The target was an AbrB/MazE/SpoVT family DNA-binding domain-containing protein from Actinomycetota: MKANRAFRLLVAREGRGPAIFAPRDRLDRVEVVEIDSGESVLFWDLPPREARRLANALREDMALMEAADFLDAWRSAQE

The starting binder was a nanobody of 120 residues: EVQLVESGGGLVQPGGSLTLSCAASGFTISTADMAWYRQAPGKKRELVAGIDIGDSTNYDDSVKGRFTISRDNAKNSVYLQMNSLRAEDTAVYYCARALFLSEGIIVNVWGQGTLVTVSS

Computed backbone of the complex, before any changes:
């Protein structure tokens, strides 16, 4: 089973205010959730541009890798 | 099957040169940051050289001027040219797929490693 069939990628803004007020410390959350359980298996809090880069990398690997191999690769990166 | 396979390690005398190769499969390196790490016996694995998707490079101070990282997108491969080798360069060298972030480096794929021994 490919990882994008077992997991779902979520990207959410952590900031509370409008971005137009110079959100200097705003972080976005990148999260991988197991579809069947709803359990969060990976997460990062990163600045918006870097969160987008990470989300794109995760999305690509979720399409390319089997679910177990995907978790092995990315869980070790979570260190 | 995302993989990195290193080759080119071996025994070399001080002052010698080696070229390490890293063949990627299962993904396209042109959209990834890539790096070489090394691990000497009893030490932590350490960054040696990195190359981002824009071909901007960086190096550990101990290898700067002696080592050169490059990529060949057509061959889906990354290289480390090592010149003026010293005994302290002896280590297992690992190719890595990474994401270079302002607060650190995420490594999400490791190669198996190739041993470089520099011995007089």
């Amino acid at each position: 089973m490919k990882a994008n069939r077992a997991f779902r990628l979520l990207v959410a803004r952590e900031g509370r205010g409008p971005a137009i007020f110079a959100p200097r410390d705003r972080l976005d959350r990148v999260e991988v959730v197991e579809i069947d359980s709803g359990e969060s298996v990976l997460f990062w809090d990163l600045p918006p541009r870097e969160a987008r880069r990470l989300a794109n990398a995760l999305r690509e690997d979720m399409a390319l890798m089997e679910a177990a191999d995907f978790l092995d690769a990315w869980r070790s990166a979570q260190e | 099957e995302v993989q990195l396979v290193e080759s080119g390690g071996g025994l070399v005398q001080p002052g010698g040169s080696l070229t390490l190769s890293c063949a990627a499969s299962g993904f396209t390196i042109s959209t990834a940051d890539m790096a070489w790490y090394r691990q000497a016996p009893g030490k932590k694995r350490e960054l040696v050289a990195g190359i981002d998707i824009g071909d901007s490079t960086n190096y550990d101070d101990s290898v700067k001027g002696r080592f050169t990282i490059s990529r060949d997108n057509a061959k889906n491969s990354v290289y480390l040219q090592m010149n003026s080798l010293r005994a302290e360069d002896t280590a297992v060298y690992y190719c890595a797929r990474a994401l270079f972030l302002s607060e650190g480096i995420i490594v999400n794929v490791w190669g198996q490693g190739t041993l470089v021994t520099v011995s007089s």

The site was largely helical. It offered hydrophobic side chains, including Leu46, Leu54, Ala57 and Trp74, among the charges of Glu50, Arg53, Glu60 and Asp61. Numbering runs sequentially along each chain and follows no antibody scheme.

Of the nanobody's three binding loops, CDR3 made most of the starting contacts. Its Arg97 formed a salt bridge with target Asp61, and its Phe100 and Ser102 were hydrogen-bonded to target Arg53 and Glu50, respectively. Its Leu99 lay against target Arg53 and Leu54, Leu101 against target Leu46 and Glu50, and Asn108 against target Trp74. Elsewhere, Asp33 in CDR1 paired with target Arg53, and framework Val2 touched target Met65.

All structures and effects on binding were computational judgments about a predicted interface, and none was measured. Each variant was made from, and compared with, the working design, meaning the best one up to that point.

## Variant 1: Ala32Phe + Leu101Phe

What Ala32Phe + Leu101Phe did was boost predicted binding. In CDR1, Phe32 reached target Ala57, where alanine had made no steady contact. In CDR3, Phe101 kept leucine's contacts and added target Leu54. The backbone hydrogen bond to target Arg53 passed from binder Phe100 to Thr31. The larger rings probably covered more hydrophobic surface, although neither could be credited alone. Both entered the working design.

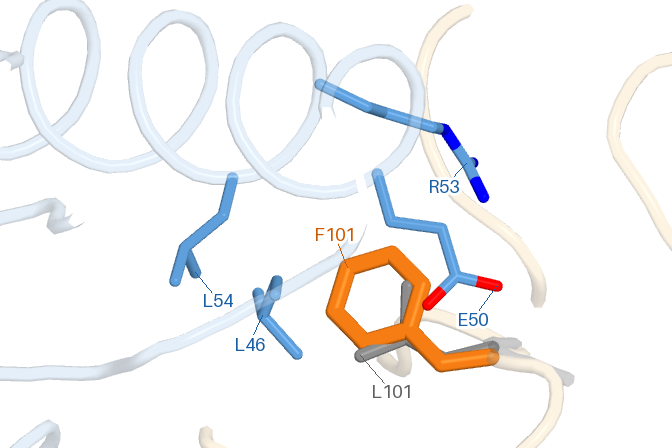
Leu101Phe is shown with the old side chain in gray, the new one in orange, and target Leu46, Glu50, Arg53 and Leu54 in blue. Only one of the repeated predictions is pictured each time, with dashes for its possible hydrogen bonds; the description keeps to bonds found in a majority of the models.

## Variant 2: Leu99Ile + Asn108Thr

Leu99Ile + Asn108Thr seemed highly unfavorable to modelled binding and was dropped. Ile99 kept target Leu54 and added Ala57, while Thr108 stayed on target Trp74. Binder Phe32 gained target Glu60, but Phe101 lost target Leu54 and Thr31 lost its hydrogen bond. Both new side chains branch next to the backbone, which may have distorted the fit of CDR3.

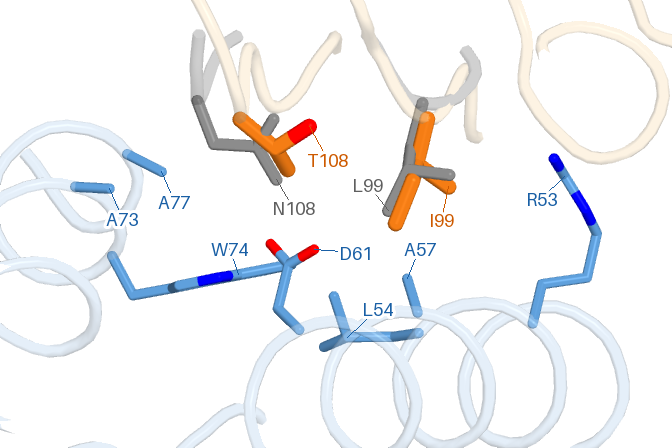
Leu99Ile + Asn108Thr is shown with nearby target residues, including Leu54, Ala57 and Trp74.

## Variant 3: Thr31Gly

Given Thr31Gly, the binder was expected to bind about as well as before. Glycine only grazed target Arg53, where threonine had made a backbone hydrogen bond, so this CDR1 bond apparently contributed little. Thr31 stayed.

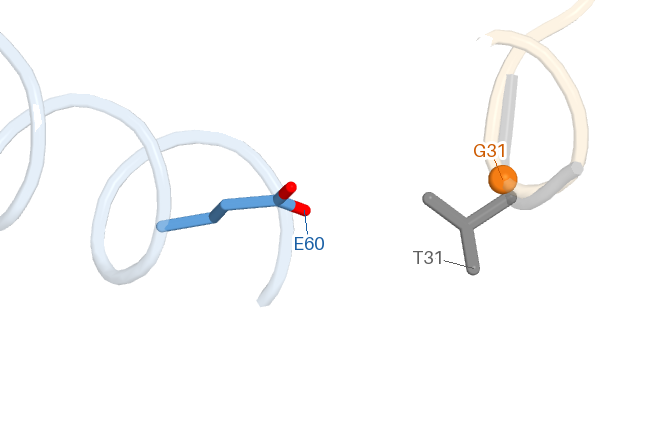
Thr31Gly is shown near target Glu60.

## Variant 4: Phe101Glu

For Phe101Glu, the prediction was strongly unfavorable. The ring had rested on target Leu46, Glu50 and Leu54, and with glutamate the binder could not be placed reliably. A negative charge presumably suited neither the leucines nor the neighboring acid. Phe101 stayed.

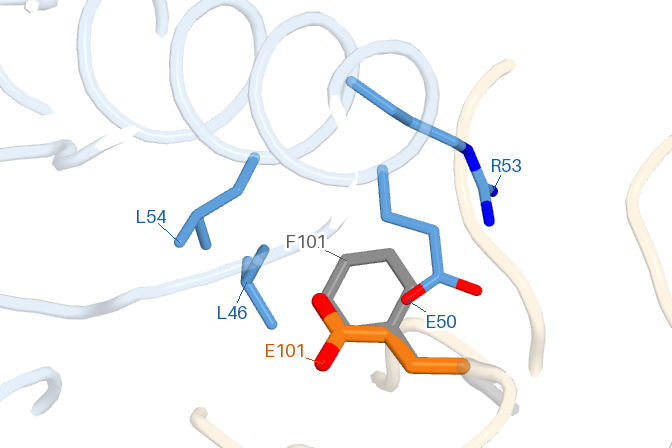
Phe101Glu is shown with target Leu46, Glu50, Arg53 and Leu54.

## Variant 5: Leu99Ile

Weaker binding was computed for Leu99Ile alone, and leucine was retained. Isoleucine kept target Leu54 and added Trp74, while binder Ile106 reached target Trp44 and Thr31 lost its hydrogen bond. Side-chain shape seemed to matter more than added contacts. The loss was milder than in variant 2, suggesting that Asn108Thr had also done harm there.

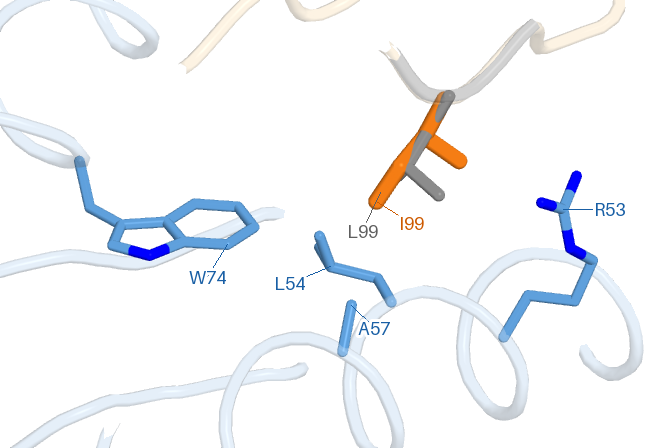
Leu99Ile is shown with target Arg53, Leu54, Ala57 and Trp74.

## Variant 6: Ile53Gln

Ile53Gln made the binder's predicted affinity neither better nor worse, and was not kept. In CDR2, binder Ile53 had only brushed the target's Arg53, whereas glutamine lay against it and formed a hydrogen bond. Binder Thr31 lost its own bond to that arginine. A new hydrogen bond often gains little, because both partners give up bonds to water.

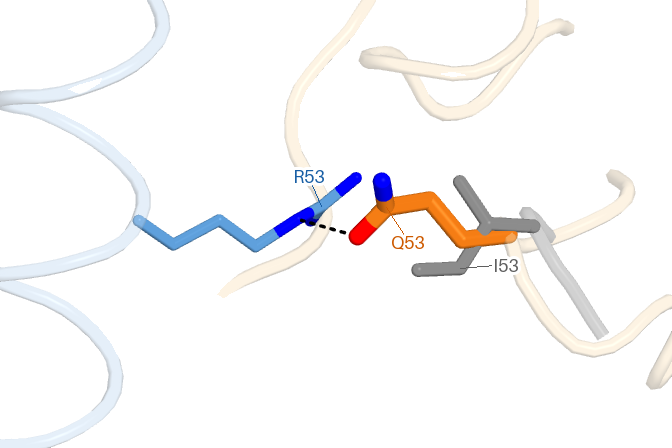
The binder's Ile53Gln is shown beside the target's Arg53.

## Variant 7: Phe100Gly + Phe101Leu

The effect of Phe100Gly + Phe101Leu was to reduce predicted binding, so both rings stayed. Gly100 made a backbone hydrogen bond to target Arg53, which Phe100 had hardly touched, while the bond from binder Thr31 disappeared. Leu101 held target Leu46 and Glu50 but lost Leu54. That lost packing was a plausible cause, though glycine may also have loosened the loop.

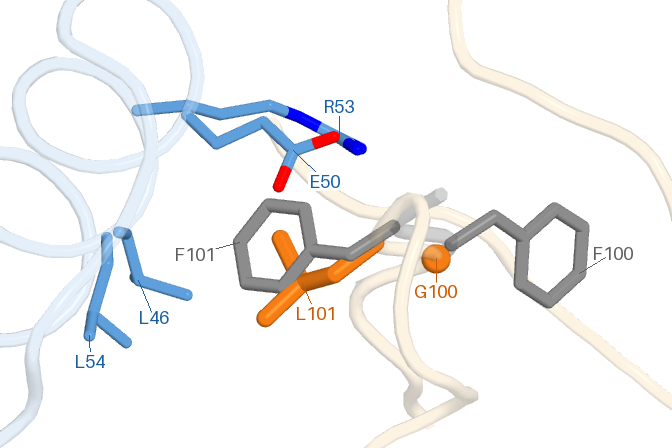
Phe100Gly + Phe101Leu is shown with target Leu46, Glu50, Arg53 and Leu54.

## Variant 8: Asp33Lys

Placed in the working design, Asp33Lys appeared very damaging to computed binding and was rejected. Aspartate had formed a salt bridge with target Arg53, and lysine left no dependable model of the complex. The likely reason was that attraction had become repulsion between positive charges.

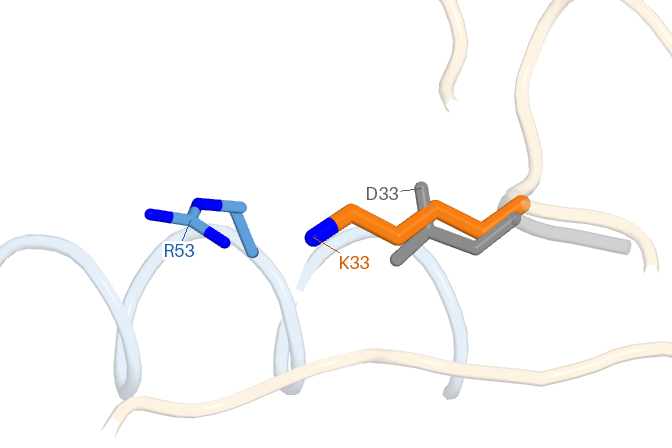
Asp33Lys is shown beside target Arg53.

## Variant 9: Leu99Gln

With Leu99Gln, the binder was expected to bind far worse, and leucine stayed. It had rested on target Leu54, whereas glutamine gave no convincing bound arrangement. A polar amide is costly to bury without hydrogen-bond partners, which probably made it a poor match for this patch.

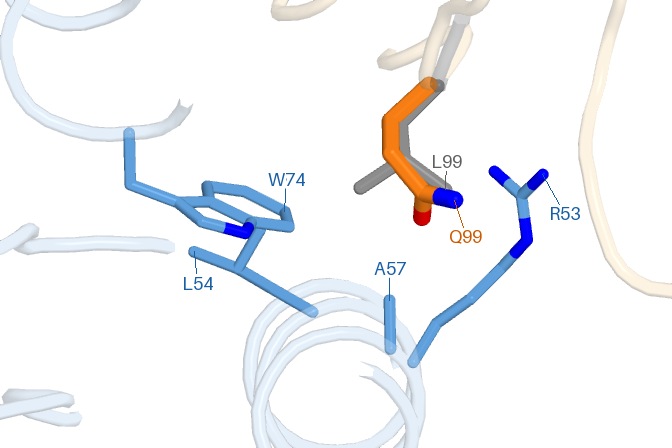
Leu99Gln is shown with target Arg53, Leu54, Ala57 and Trp74.

## Variant 10: Phe101His

The computed verdict on Phe101His was strongly unfavorable, and it was discarded. Phenylalanine had covered target Leu46, Glu50 and Leu54, but with histidine the binder's position became uncertain. Histidine is aromatic too, though smaller and more polar, so a ring alone was apparently not enough.

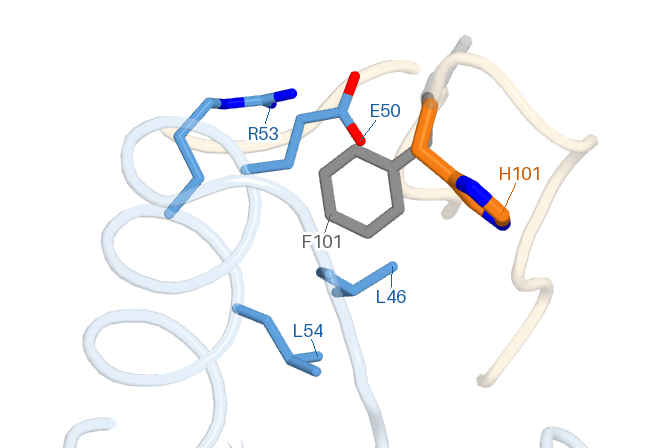
Phe101His is shown with target Leu46, Glu50, Arg53 and Leu54.

## Variant 11: Glu103Phe + Asn108Trp

Much weaker binding was computed for Glu103Phe + Asn108Trp, and neither CDR3 change was kept. Glu103 had made no steady contact, Asn108 had touched target Trp74, and the variant could not be placed with confidence. Tryptophan may have crowded the interface, although a cost from Phe103 could not be excluded.

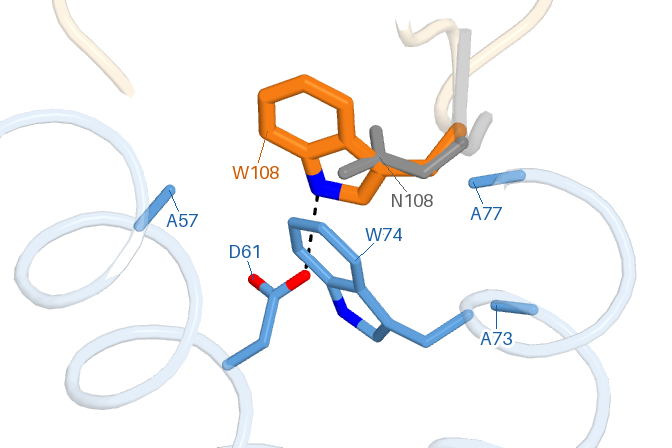
Asn108Trp is shown with target Ala57, Asp61, Ala73, Trp74 and Ala77.

## Variant 12: Phe32Lys + Asn108Thr

Phe32Lys + Asn108Thr made the modelled binding worse and was set aside. Lys32 traded packing on target Ala57 for a salt bridge with target Glu60, and Thr108 remained on target Trp74. Binder Phe101 lost target Leu54, and the backbone bond to target Arg53 returned from Thr31 to Phe100. The salt bridge apparently did not repay these disturbances, but neither change could be blamed alone.

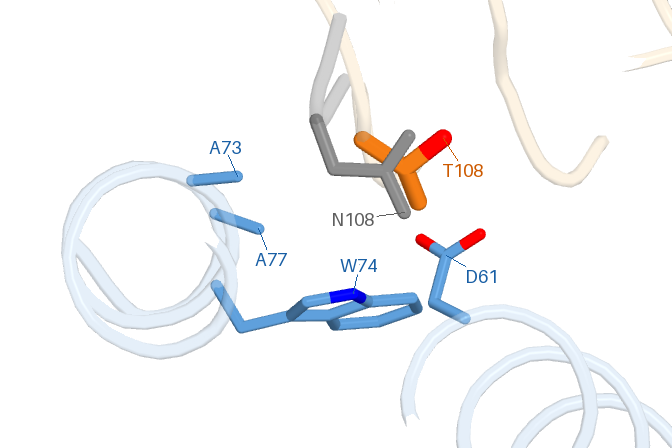
Asn108Thr is shown with target Asp61, Ala73, Trp74 and Ala77.

## Variant 13: Ile53Arg + Phe100Ser

What Ile53Arg + Phe100Ser did was lower predicted binding, so the working design stood. Both original residues had only skimmed the target's Arg53, as Ser100 still did. The binder's new arginine pressed against that target arginine, bringing like charges together. Repulsion was a reasonable explanation, although the serine was not tested separately.

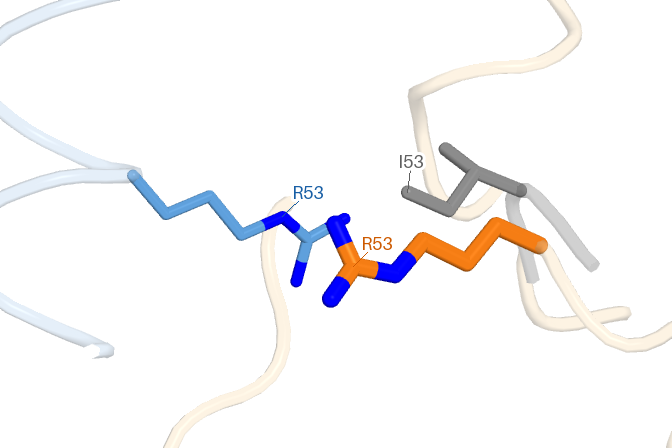
The binder's Ile53Arg is shown beside the target's Arg53.

## Variant 14: Leu99Val

Leu99Val seemed severely unfavorable to predicted binding and was dropped. Leucine had reached target Leu54, while valine yielded no trustworthy complex. Valine is hydrophobic, but shorter and branched like isoleucine. Together with variants 5 and 9, this suggested a need for both leucine's shape and its nonpolar character.

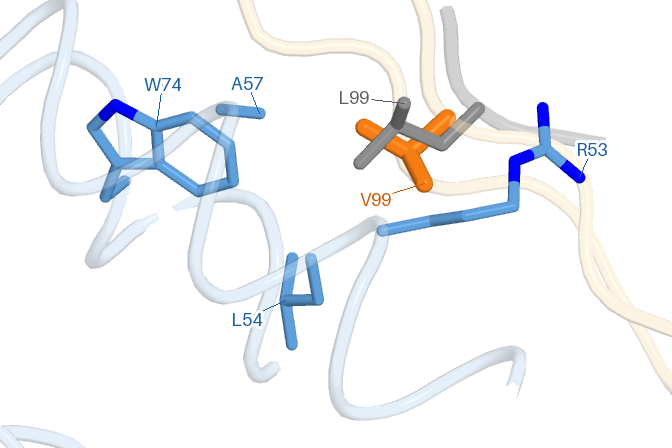
Leu99Val is shown with target Arg53, Leu54, Ala57 and Trp74.

## Variant 15: Ile29Phe

Given Ile29Phe, the binder was expected to bind better. Neither residue at this CDR1 position made steady contact with the target, but neighboring Thr28 gained backbone and side-chain hydrogen bonding with target Glu60. The ring may have acted indirectly, by adjusting the loop's shape. Phe29 joined the working design.

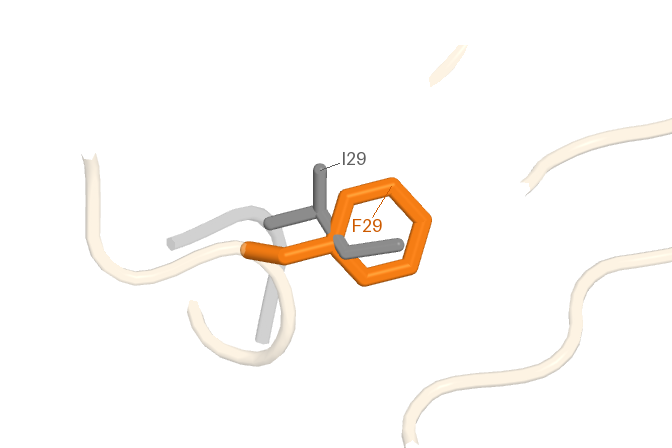
Ile29Phe is shown with no target residue close enough to be drawn.

## Variant 16: Phe27His + Asp33Thr

For Phe27His + Asp33Thr, the prediction was highly unfavorable, and both CDR1 changes were rejected. Phe27 had grazed target Glu60 and Leu64, and His27 grazed only the latter. Thr33 replaced the salt bridge to target Arg53 with a hydrogen bond. Binder Thr28 lost its backbone bond to target Glu60, while Ser30 bonded to that glutamate, Thr31 touched target Ala57, and Glu1 approached the like-charged target Asp69. Losing the salt bridge was a plausible cause, consistent with variant 8, but was not isolated here.

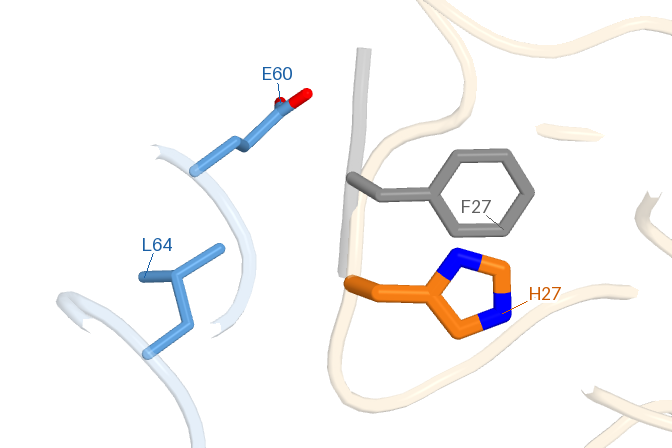
Phe27His is shown with target Glu60 and Leu64.

## Variant 17: Asn108Ser

Tighter binding was computed for Asn108Ser, which was carried forward. Serine lay against target Trp74 just as asparagine had, so the contacts did not explain the gain. The smaller side chain may simply have fitted more easily.

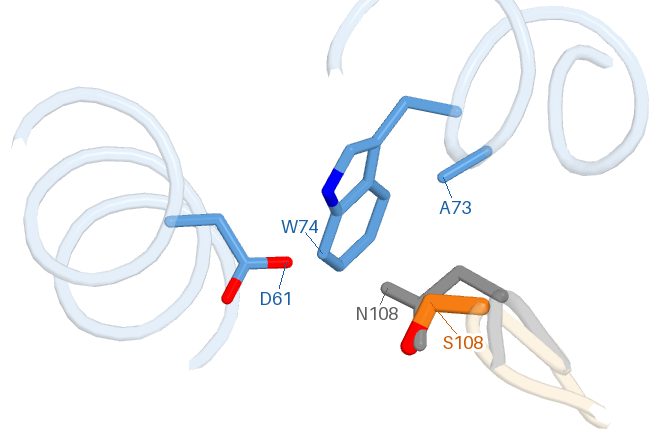
Asn108Ser is shown with target Asp61, Ala73 and Trp74.

## Variant 18: Ser108Tyr

Ser108Tyr made predicted binding far worse, and serine stayed. Where serine had sat against target Trp74, tyrosine left the binder without a reliable placement. As with tryptophan in variant 11, there was probably too little room for a large ring.

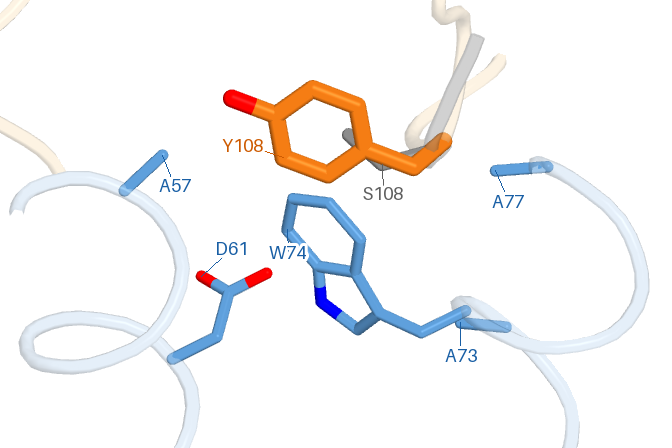
Ser108Tyr is shown with target Ala57, Asp61, Ala73, Trp74 and Ala77.

## Variant 19: Val107Arg

Val107Arg basically left computed binding as it was, and was not adopted. Both side chains only brushed target Ala73 and Ala77, although binder Ile106 gained contact with target Leu54. This CDR3 position probably lay far enough toward the edge to tolerate a charge.

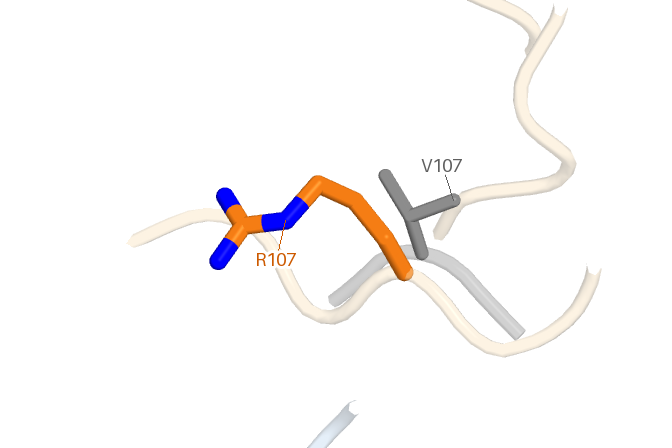
Val107Arg is shown with no target residue close enough to be drawn.

## The final design and its lessons

The best design carried Ile29Phe + Ala32Phe + Leu101Phe + Asn108Ser. Its interface was modelled with confidence, and it was predicted to bind far better than the start.

Its sequence was: EVQLVESGGGLVQPGGSLTLSCAASGFTFSTFDMAWYRQAPGKKRELVAGIDIGDSTNYDDSVKGRFTISRDNAKNSVYLQMNSLRAEDTAVYYCARALFFSEGIIVSVWGQGTLVTVSS

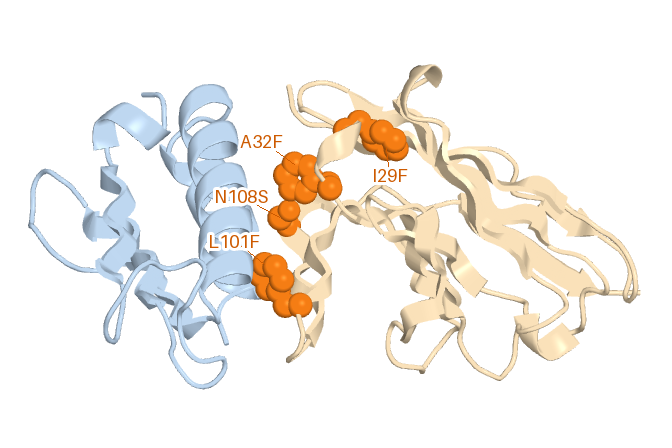
The whole final complex is shown with the target in pale blue, the binder in pale orange, and side chains that differ from the start as orange spheres.

The predictions favored hydrophobic cover over target Leu46, Leu54 and Ala57, supplied by leucine at binder position 99 and phenylalanines at 101 and 32, although the share of Phe32 was never isolated. They also favored a small serine at 108 against target Trp74, and phenylalanine at 29, which seemed to help binder Thr28 bond to target Glu60.

Around this core, the favored design matched the target's charges, with an acidic Asp33 facing target Arg53. Binder Arg97 paired with target Asp61 and Ser102 bonded to target Glu50, though neither was varied. Binder positions 31, 53 and 107 each tolerated a substitution without benefit.

The changes to avoid, on these predictions, were polar side chains at binder positions 99 and 101, branching next to the backbone at 99 and probably 108, large rings at 108, and positive charge facing the target's Arg53.